# Fitting a minibinder to an endonuclease/exonuclease/phosphatase family protein

The surface covered by this binder is made mostly of loops, with contributions from helical and strand residues. It offers aromatic rings, methionines and leucines for nonpolar contact, along with polar side chains and backbone groups for hydrogen bonding. It belongs to an endonuclease/exonuclease/phosphatase family protein from Candidatus Saccharibacteria.

Target sequence: MKILQLNVWMGKVEGELKRFLENNNFDVICMQEVMSSENCQVHLARLCFDAEAIKQATGMPYAYFSPNWSSDIANGSFELGNMILSRIPFRSTMNTFVNGEYTEHTILEKMCSNNLNVQVVELENGVVIANHHGFWRSQPLGDEDTVKAFKHLAEIIQPYQDKPFVLCGDLNVRHEAPAMRELDFLRDLTYENGVKNTLSGLKFNGEVPCDHIMPNDKLEAKNFMVHDGYASDHLGISAEIEIK

The binder has 73 residues and three helices, and meets the target mainly through its third helix, its C-terminus and the loop after its first helix.

Starting sequence: MSKEEIEELIKEVEELTKNALKEVIELSPFLSDKSIAEMRRKIKEKFEELKSKENPTEEDVEETKADIFYIMY

Structure prediction before any mutation:
Amino acid sequence: MKILQLNVWMGKVEGELKRFLENNNFDVICMQEVMSSENCQVHLARLCFDAEAIKQATGMPYAYFSPNWSSDIANGSFELGNMILSRIPFRSTMNTFVNGEYTEHTILEKMCSNNLNVQVVELENGVVIANHHGFWRSQPLGDEDTVKAFKHLAEIIQPYQDKPFVLCGDLNVRHEAPAMRELDFLRDLTYENGVKNTLSGLKFNGEVPCDHIMPNDKLEAKNFMVHDGYASDHLGISAEIEIK
Amino acid sequence: MSKEEIEELIKEVEELTKNALKEVIELSPFLSDKSIAEMRRKIKEKFEELKSKENPTEEDVEETKADIFYIMY
């Protein structure tokens, strides 16, 4: 099963993102910074390559979108959140907050408020997928608040560790961050493969490996890849995962 | 909405613009030099477009806020 991790940056690079998704075949995709505008006619929604357009570009029949916040900017509303796409049906879906809560009417100066959820899905093949956009600080080692958030994330995903499990995300930290020790029951394929950077350079200039694919000991992983290009301000990362 | 009410909303957008430009500076150690210049240019441009409108509407104000958010995020 081929899994992709990609922060899509609201689909701001629509043409490159669309081409990347159309030219590559994945079985599961975990995304962060997905915009949904399904039920509104807002200016901002017209500027973004949204959740439905992304799903259409992948040709994947199953999607689970979970917003962490919405805004009423431009006389309407839109939502931002996490999305899991799959060729395999979902047996179950769950979404819960790791930090904060679902926020409505967020003002621009608070857009980095760390209201963050995790999605957990069980596929019909028995693999459990978690998708998380991690606690953000302006530097990739995080702080004590990052550790607290990752402790809560670990508590949420720990009950699934008797099953084949993988966490994907833009976790906003490098492997060496203290918060990552809270996830030591998982492998970090980004770290294991010596990845130095998962940023495309379109927004951030740092060399930061902030995107992770983290399987447990019930999965085998091979053919890890970093996908170069400008589909987003992040690079896509992928792996082939199999139940042991 | 009256002309005076719209002018008050535009003053709120001016304050938003100042805060956005300040936030770009605070992010500058992690942004590329090209990204800093482009973000600051676009933010200023969006506010100046609003300020230059002959008969601005509430929708114009809200679209400017959305554009600044889109640039920042």

Every structure and binding outcome here comes from computation, not from measurement. Each step is compared with the parent, the best design up to that point.

## 1. F69G

With F69G, predicted affinity falls. In the parent, Phe69 reaches from the third helix to the target's Met10, Leu44, Trp69 and Phe78. Glycine offers this nonpolar cluster no side chain and also favors helices poorly, so either effect may contribute. The variant has no reliable modelled placement, and the edit is dropped.

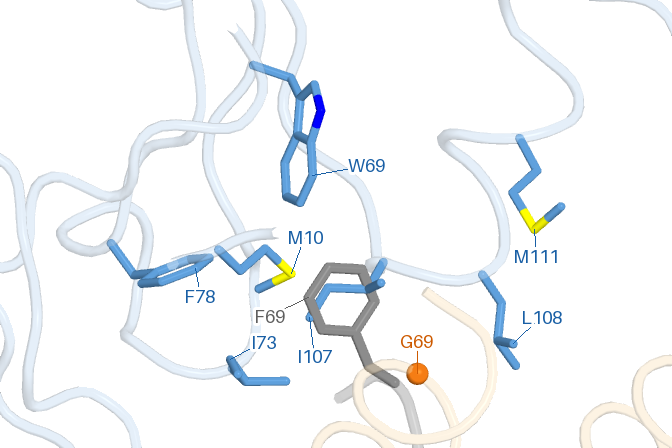
F69G near target Met10, Trp69 and Phe78, with the old residue gray, the new one orange and the target's residues blue. In every panel, a dashed line is a polar contact in that particular model; only those that persist from model to model count as bonds in the text.

## 2. Y73K

Computed binding goes down sharply with Y73K. The binder's terminal Tyr73 rests against target Met10, Glu33 and Leu80, while its backbone hydrogen-bonds to target Trp9 and Lys203. Lysine could in principle pair with Glu33, but probably cannot replace the broad face of the ring. Its contacts are uncertain, and the parent keeps tyrosine.

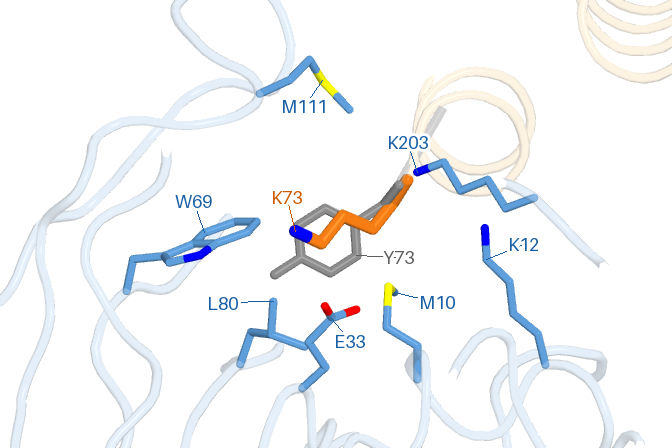
Y73K beside target Met10, Glu33, Leu80 and Lys203.

## 3. F69D and M72A

Together, F69D and M72A make predicted affinity fall. Aspartate brings a charge to the nonpolar site of binder Phe69, while alanine removes most of the side chain that Met72 lays against target Met111. Both are plausible costs, but the variant's position is unresolved and their shares cannot be separated. Neither is kept.

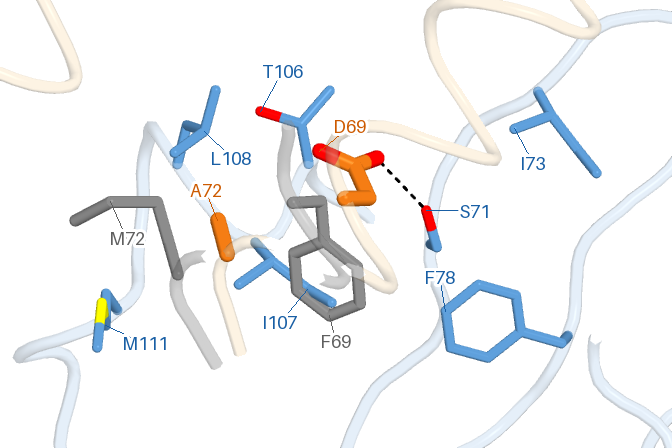
F69D and M72A with target Phe78, Ile107, Leu108 and Met111.

## 4. I68W

The edit I68W sends computed binding down. Binder Ile68, in the third helix, makes an aliphatic contact with target Leu108. Tryptophan is also hydrophobic, but its rigid indole may be too large here, although there is no dependable model to show a clash. Isoleucine stays.

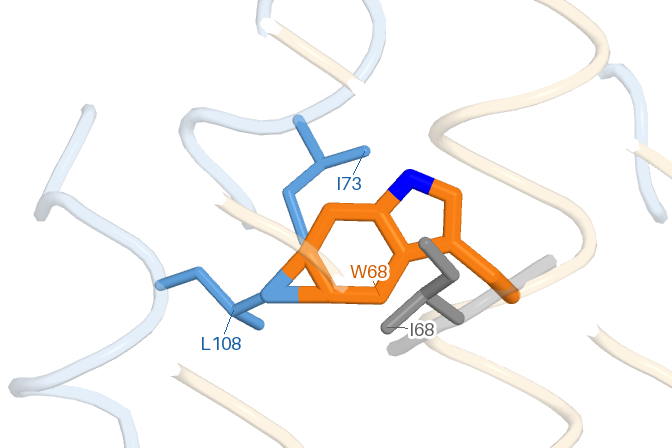
I68W next to target Ile73 and Leu108.

## 5. F30L and S35Q

When F30L is paired with S35Q, predicted affinity falls. In the binder's loop, Phe30 touches target Ser138 and Gln139. Leu30 touches Trp136, Ser138 and Phe204 instead, and preserves the backbone hydrogen bond to target Asn205. In the second helix, binder Ser35 bonds to the backbone of target Leu202 and Lys203, whereas the longer Gln35 bonds to Asn205.

Elsewhere, binder Ser32 loses its backbone bond to target Lys203, Asp67 its bond to target His43, and Tyr70 its contact with target Leu44. These scattered losses suggest that the binder sits differently, and the parent is retained.

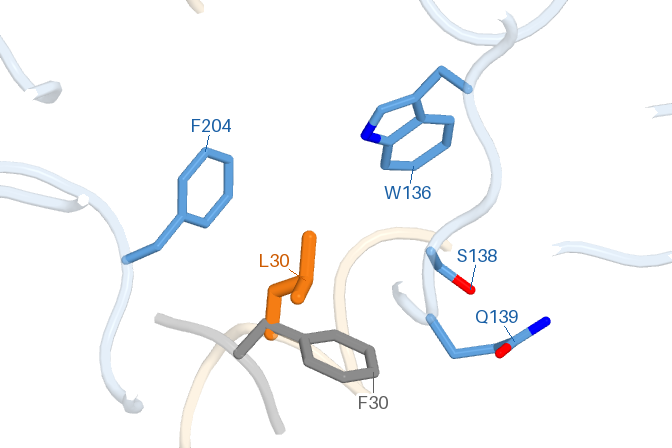
F30L among target Trp136, Ser138, Gln139 and Phe204.

## 6. S35Q and E59R

Combining S35Q with E59R brings computed binding down, and both are discarded. Binder Glu59, in the third helix, has no persistent target partner, and the variant cannot be placed with confidence. Since this step shares Gln35 with the previous one, glutamine may be too long to reproduce serine's bonds to the target backbone, though neither step isolates it.

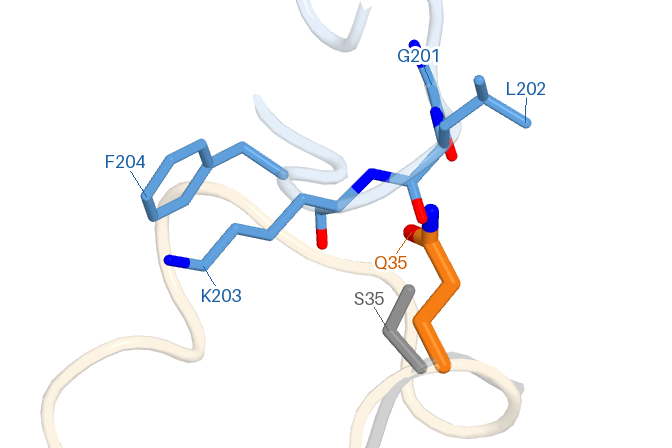
S35Q, with the variant laid onto the parent's pose, near target Leu202, Lys203 and Phe204.

## 7. L31F

Predicted affinity falls with L31F. Binder Leu31 lies against target Lys203 and Phe204, between loop residues that hydrogen-bond to the target backbone. A bulkier ring might disturb this close approach, but the new contacts are unknown. The parent keeps leucine.

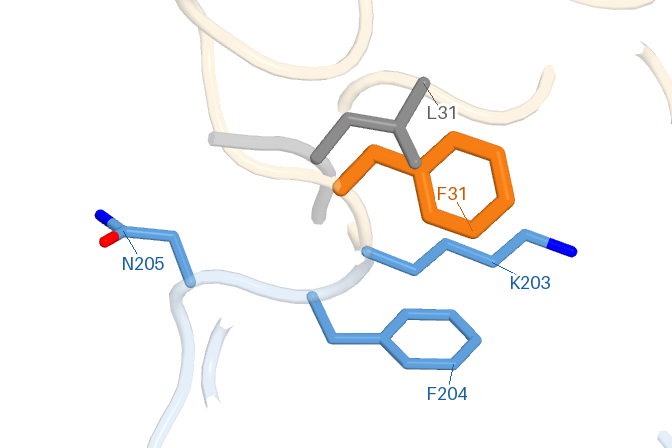
L31F alongside target Lys203, Phe204 and Asn205.

## 8. I25L, F30N, E63N and M72P

With I25L, F30N, E63N and M72P, computed binding goes down. Binder Ile25 makes no lasting contact, Phe30 meets target Ser138 and Gln139, and Glu63 meets target His43. Binder Met72 touches target Met111 and bonds through its backbone to Lys203. Proline could distort that end of the third helix, but the variant's arrangement is uncertain and no single edit can be blamed. The parent stands.

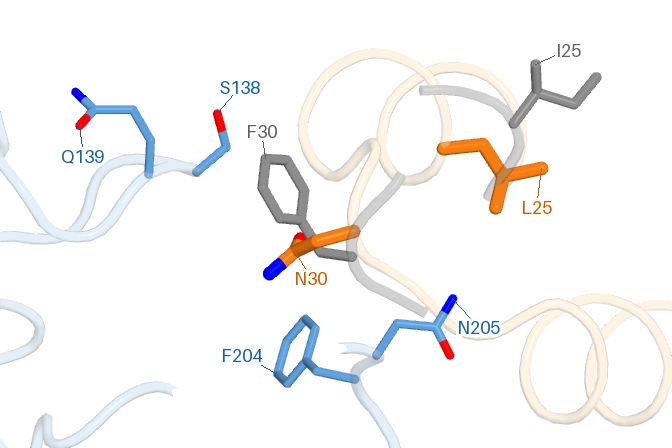
F30N and I25L, shown with target Ser138, Gln139, Phe204 and Asn205.

## 9. D67S and I71M

The pair D67S and I71M produces a large fall in predicted affinity. In the third helix, Asp67 hydrogen-bonds to target His43, while Ile71 only grazes target Lys12. A shorter, uncharged serine may fail to hold the histidine, although a cost from methionine cannot be excluded. No trustworthy placement emerges, and both edits are dropped.

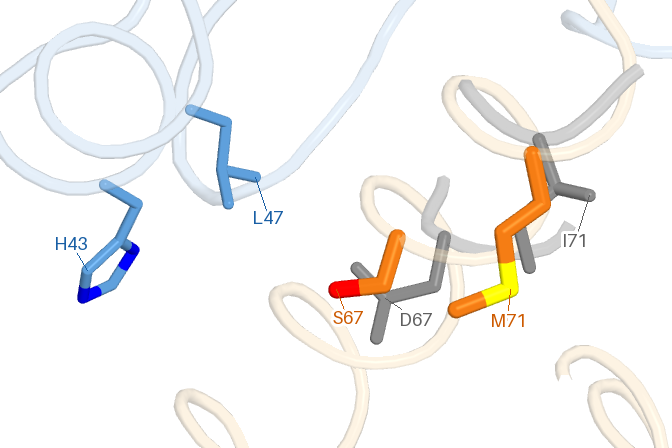
D67S and I71M near target His43 and Leu47.

## 10. L27I and M72E

Computed binding goes down after L27I and M72E. Binder Leu27, in the first helix, leans on target Trp136, and Met72 on target Met111. Isoleucine changes the branching at the first site, and glutamate puts a charge beside a nonpolar partner at the second. Either might hurt, but the new contacts are unresolved, and the parent remains.

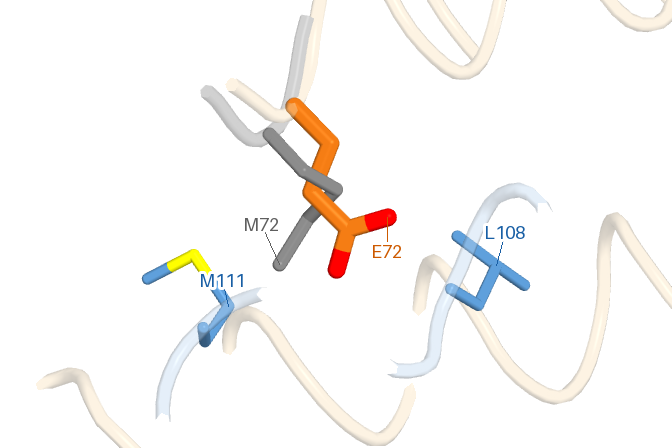
M72E beside target Leu108 and Met111.

## 11. L16M, L27W, E58L and D67L

Under L16M, L27W, E58L and D67L, predicted affinity falls steeply. In the parent, Leu16 touches target Leu108, Leu27 touches target Trp136, and Glu58 has no regular partner. Leucine at binder position 67 cannot form aspartate's bond to target His43. The echo of step 9 points toward Asp67, but the accompanying edits and an uncertain placement leave this an inference. None is carried forward.

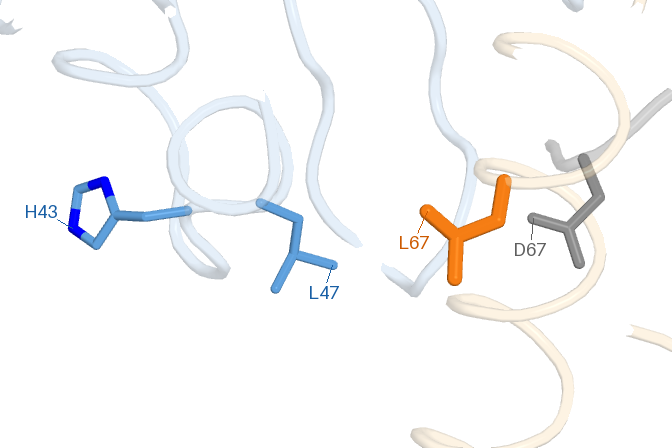
D67L with target His43 and Leu47.

## 12. L16E

With L16E, predicted affinity rises, and the variant becomes the parent. Binder Glu16 still touches target Leu108, as leucine does. Elsewhere, binder Val24 gains contact with target Met111 and Pro29 with target Ser138, while Phe30 trades target Ser138 for Pro140. Binder Met72 loses its backbone bond to target Lys203.

Glutamate's methylene groups can maintain a nonpolar contact while its charged tip faces water. The gain may reflect a small resettling of the first helix and loop, since the local contact alone does not explain it.

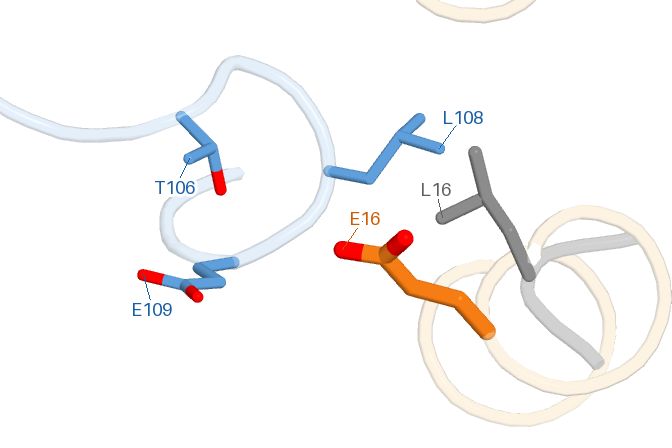
L16E near target Thr106, Leu108 and Glu109.

## 13. L27N and S52A

Adding L27N and S52A sends computed binding up, and both enter the parent. Binder Asn27 retains leucine's contacts with target Cys112 and Trp136. New hydrogen bonds join binder Glu16 to target Thr106 and binder Glu23 to the backbone of target Met111. Binder position 52 has no consistent target contact before or after, but alanine favors helices more than serine does and may steady the second helix.

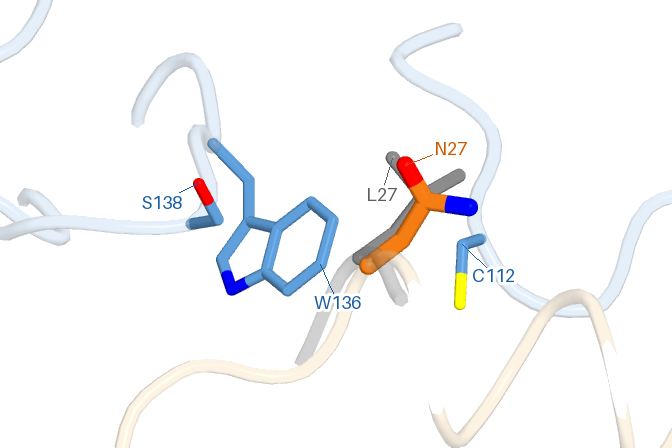
L27N beside target Cys112, Trp136 and Ser138.

## 14. E16R, I68H, F69M and Y70Q

The set E16R, I68H, F69M and Y70Q drives computed binding far down and is rejected. It reverses the charge of binder Glu16, which bonds to target Thr106, and makes position 68, beside target Leu108, more polar. It also removes binder rings: Phe69 from target Met10, Trp69, Phe78, Ile107 and Met111, and Tyr70 from target Lys12, Leu47 and Cys48. Lost aromatic packing is a likely cost, though the variant has no clear position in which to check it.

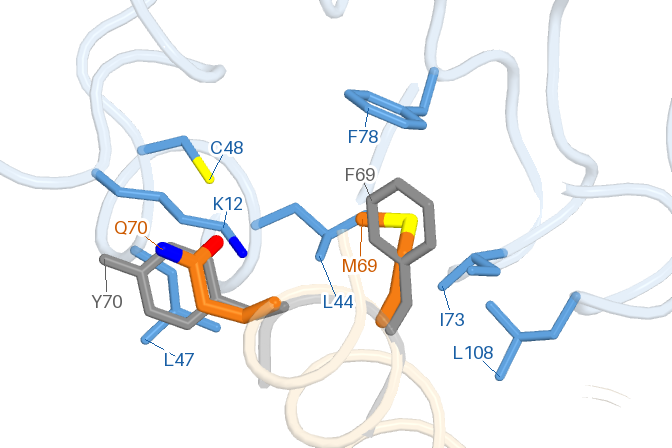
F69M and Y70Q among target Lys12, Leu44, Leu47, Cys48 and Phe78.

## 15. M72V

On its own, M72V makes predicted affinity fall. Binder Val72 still touches target Met111, but Glu16 loses its bond to target Thr106, and Glu23 loses both its bond to target Met111 and its contact with Cys112. The short, branched valine may seat the helices less well than a flexible methionine does. Met72 stays.

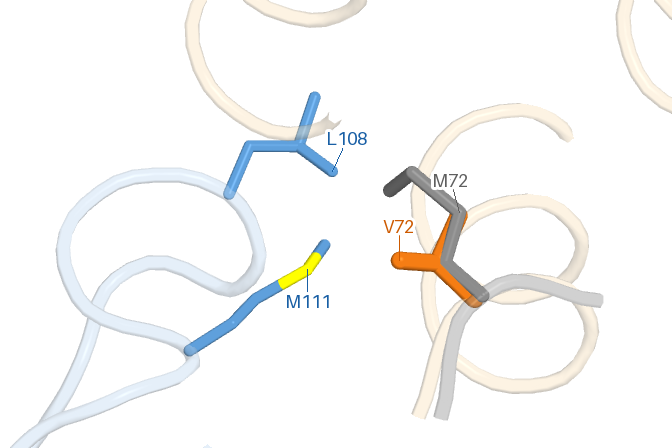
M72V next to target Leu108 and Met111.

## 16. N27L

The reversal N27L leaves computed binding about level, and the parent keeps Asn27. Either side chain touches target Cys112 and Trp136, and binder Glu23 loses its bond to the target Met111 backbone at no evident cost. Asparagine therefore seems unnecessary for the gain in step 13, which points indirectly to S52A.

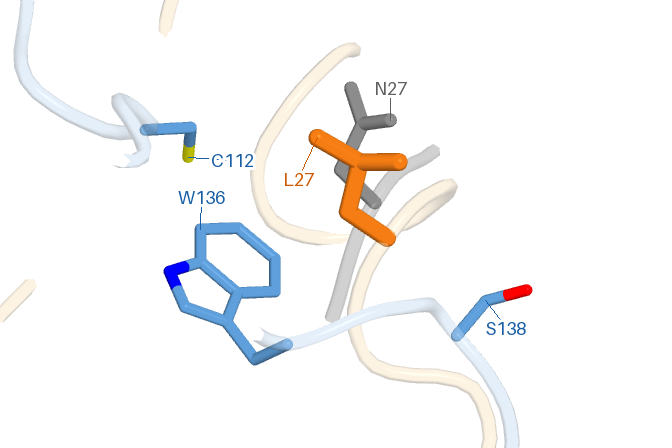
N27L with target Cys112, Trp136 and Ser138.

## 17. I25L, F30N, S35T and E63N

With I25L, F30N, S35T and E63N, predicted affinity rises, and all are kept. Binder Asn30 gives up the ring's contacts with target Pro140, Gly206 and Val208, but retains Phe204 and the backbone bond to Asn205. Binder Thr35 preserves serine's bond to the target Lys203 backbone, Asn63 only brushes target His43, and Leu25 has no stable partner.

Binder Leu31 gains contact with target Phe204, while Glu16, Ser32 and Tyr73 lose their links to target Thr106, Asn205 and Met111, respectively. These contacts do not readily explain the gain. Step 8 shares three of these edits, which casts suspicion on its M72P, although the parent and position 35 also differ.

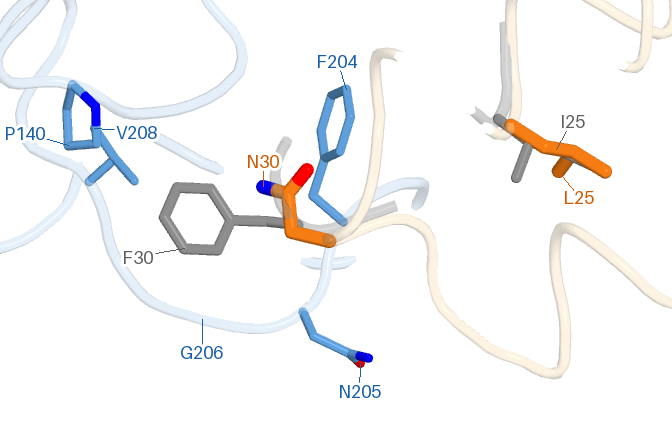
F30N and I25L, shown with target Pro140, Phe204, Asn205 and Val208.

## What the target favors

The design from step 17 is the best overall, with predicted affinity far above that of the start. It carries L16E, I25L, L27N, F30N, S35T, S52A and E63N.

Final sequence: MSKEEIEELIKEVEEETKNALKEVLENSPNLSDKTIAEMRRKIKEKFEELKAKENPTEEDVENTKADIFYIMY

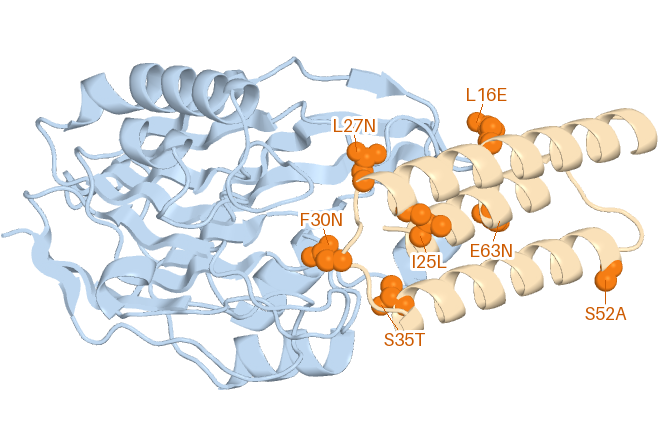
The final complex, with the target pale blue, the binder pale orange and the side chains that differ from the start as orange spheres.

The predictions favor preserving the binder's C-terminal face. Single edits support an aromatic Phe69 against target Met10, Trp69 and Phe78, a terminal Tyr73 against target Met10 and Leu80, a compact Ile68 beside target Leu108 and a flexible Met72 beside target Met111. Grouped edits suggest, less directly, keeping Asp67 for target His43 and Tyr70 for target Lys12 and Leu47.

The other anchor is the binder's loop, where positions 30 and 32 pair with the backbone of target Asn205 and Lys203. Here the predictions favor leucine at 31 and a small hydroxyl side chain at 35, while position 30 needs no ring. Elsewhere in the binder they favor glutamate over leucine at 16 and probably alanine at 52, and accept either leucine or asparagine at 27. They disfavor stripping the C-terminal rings, putting bulky aromatics at 31 or 68, shortening Met72 to valine and, more tentatively, placing glutamine at 35.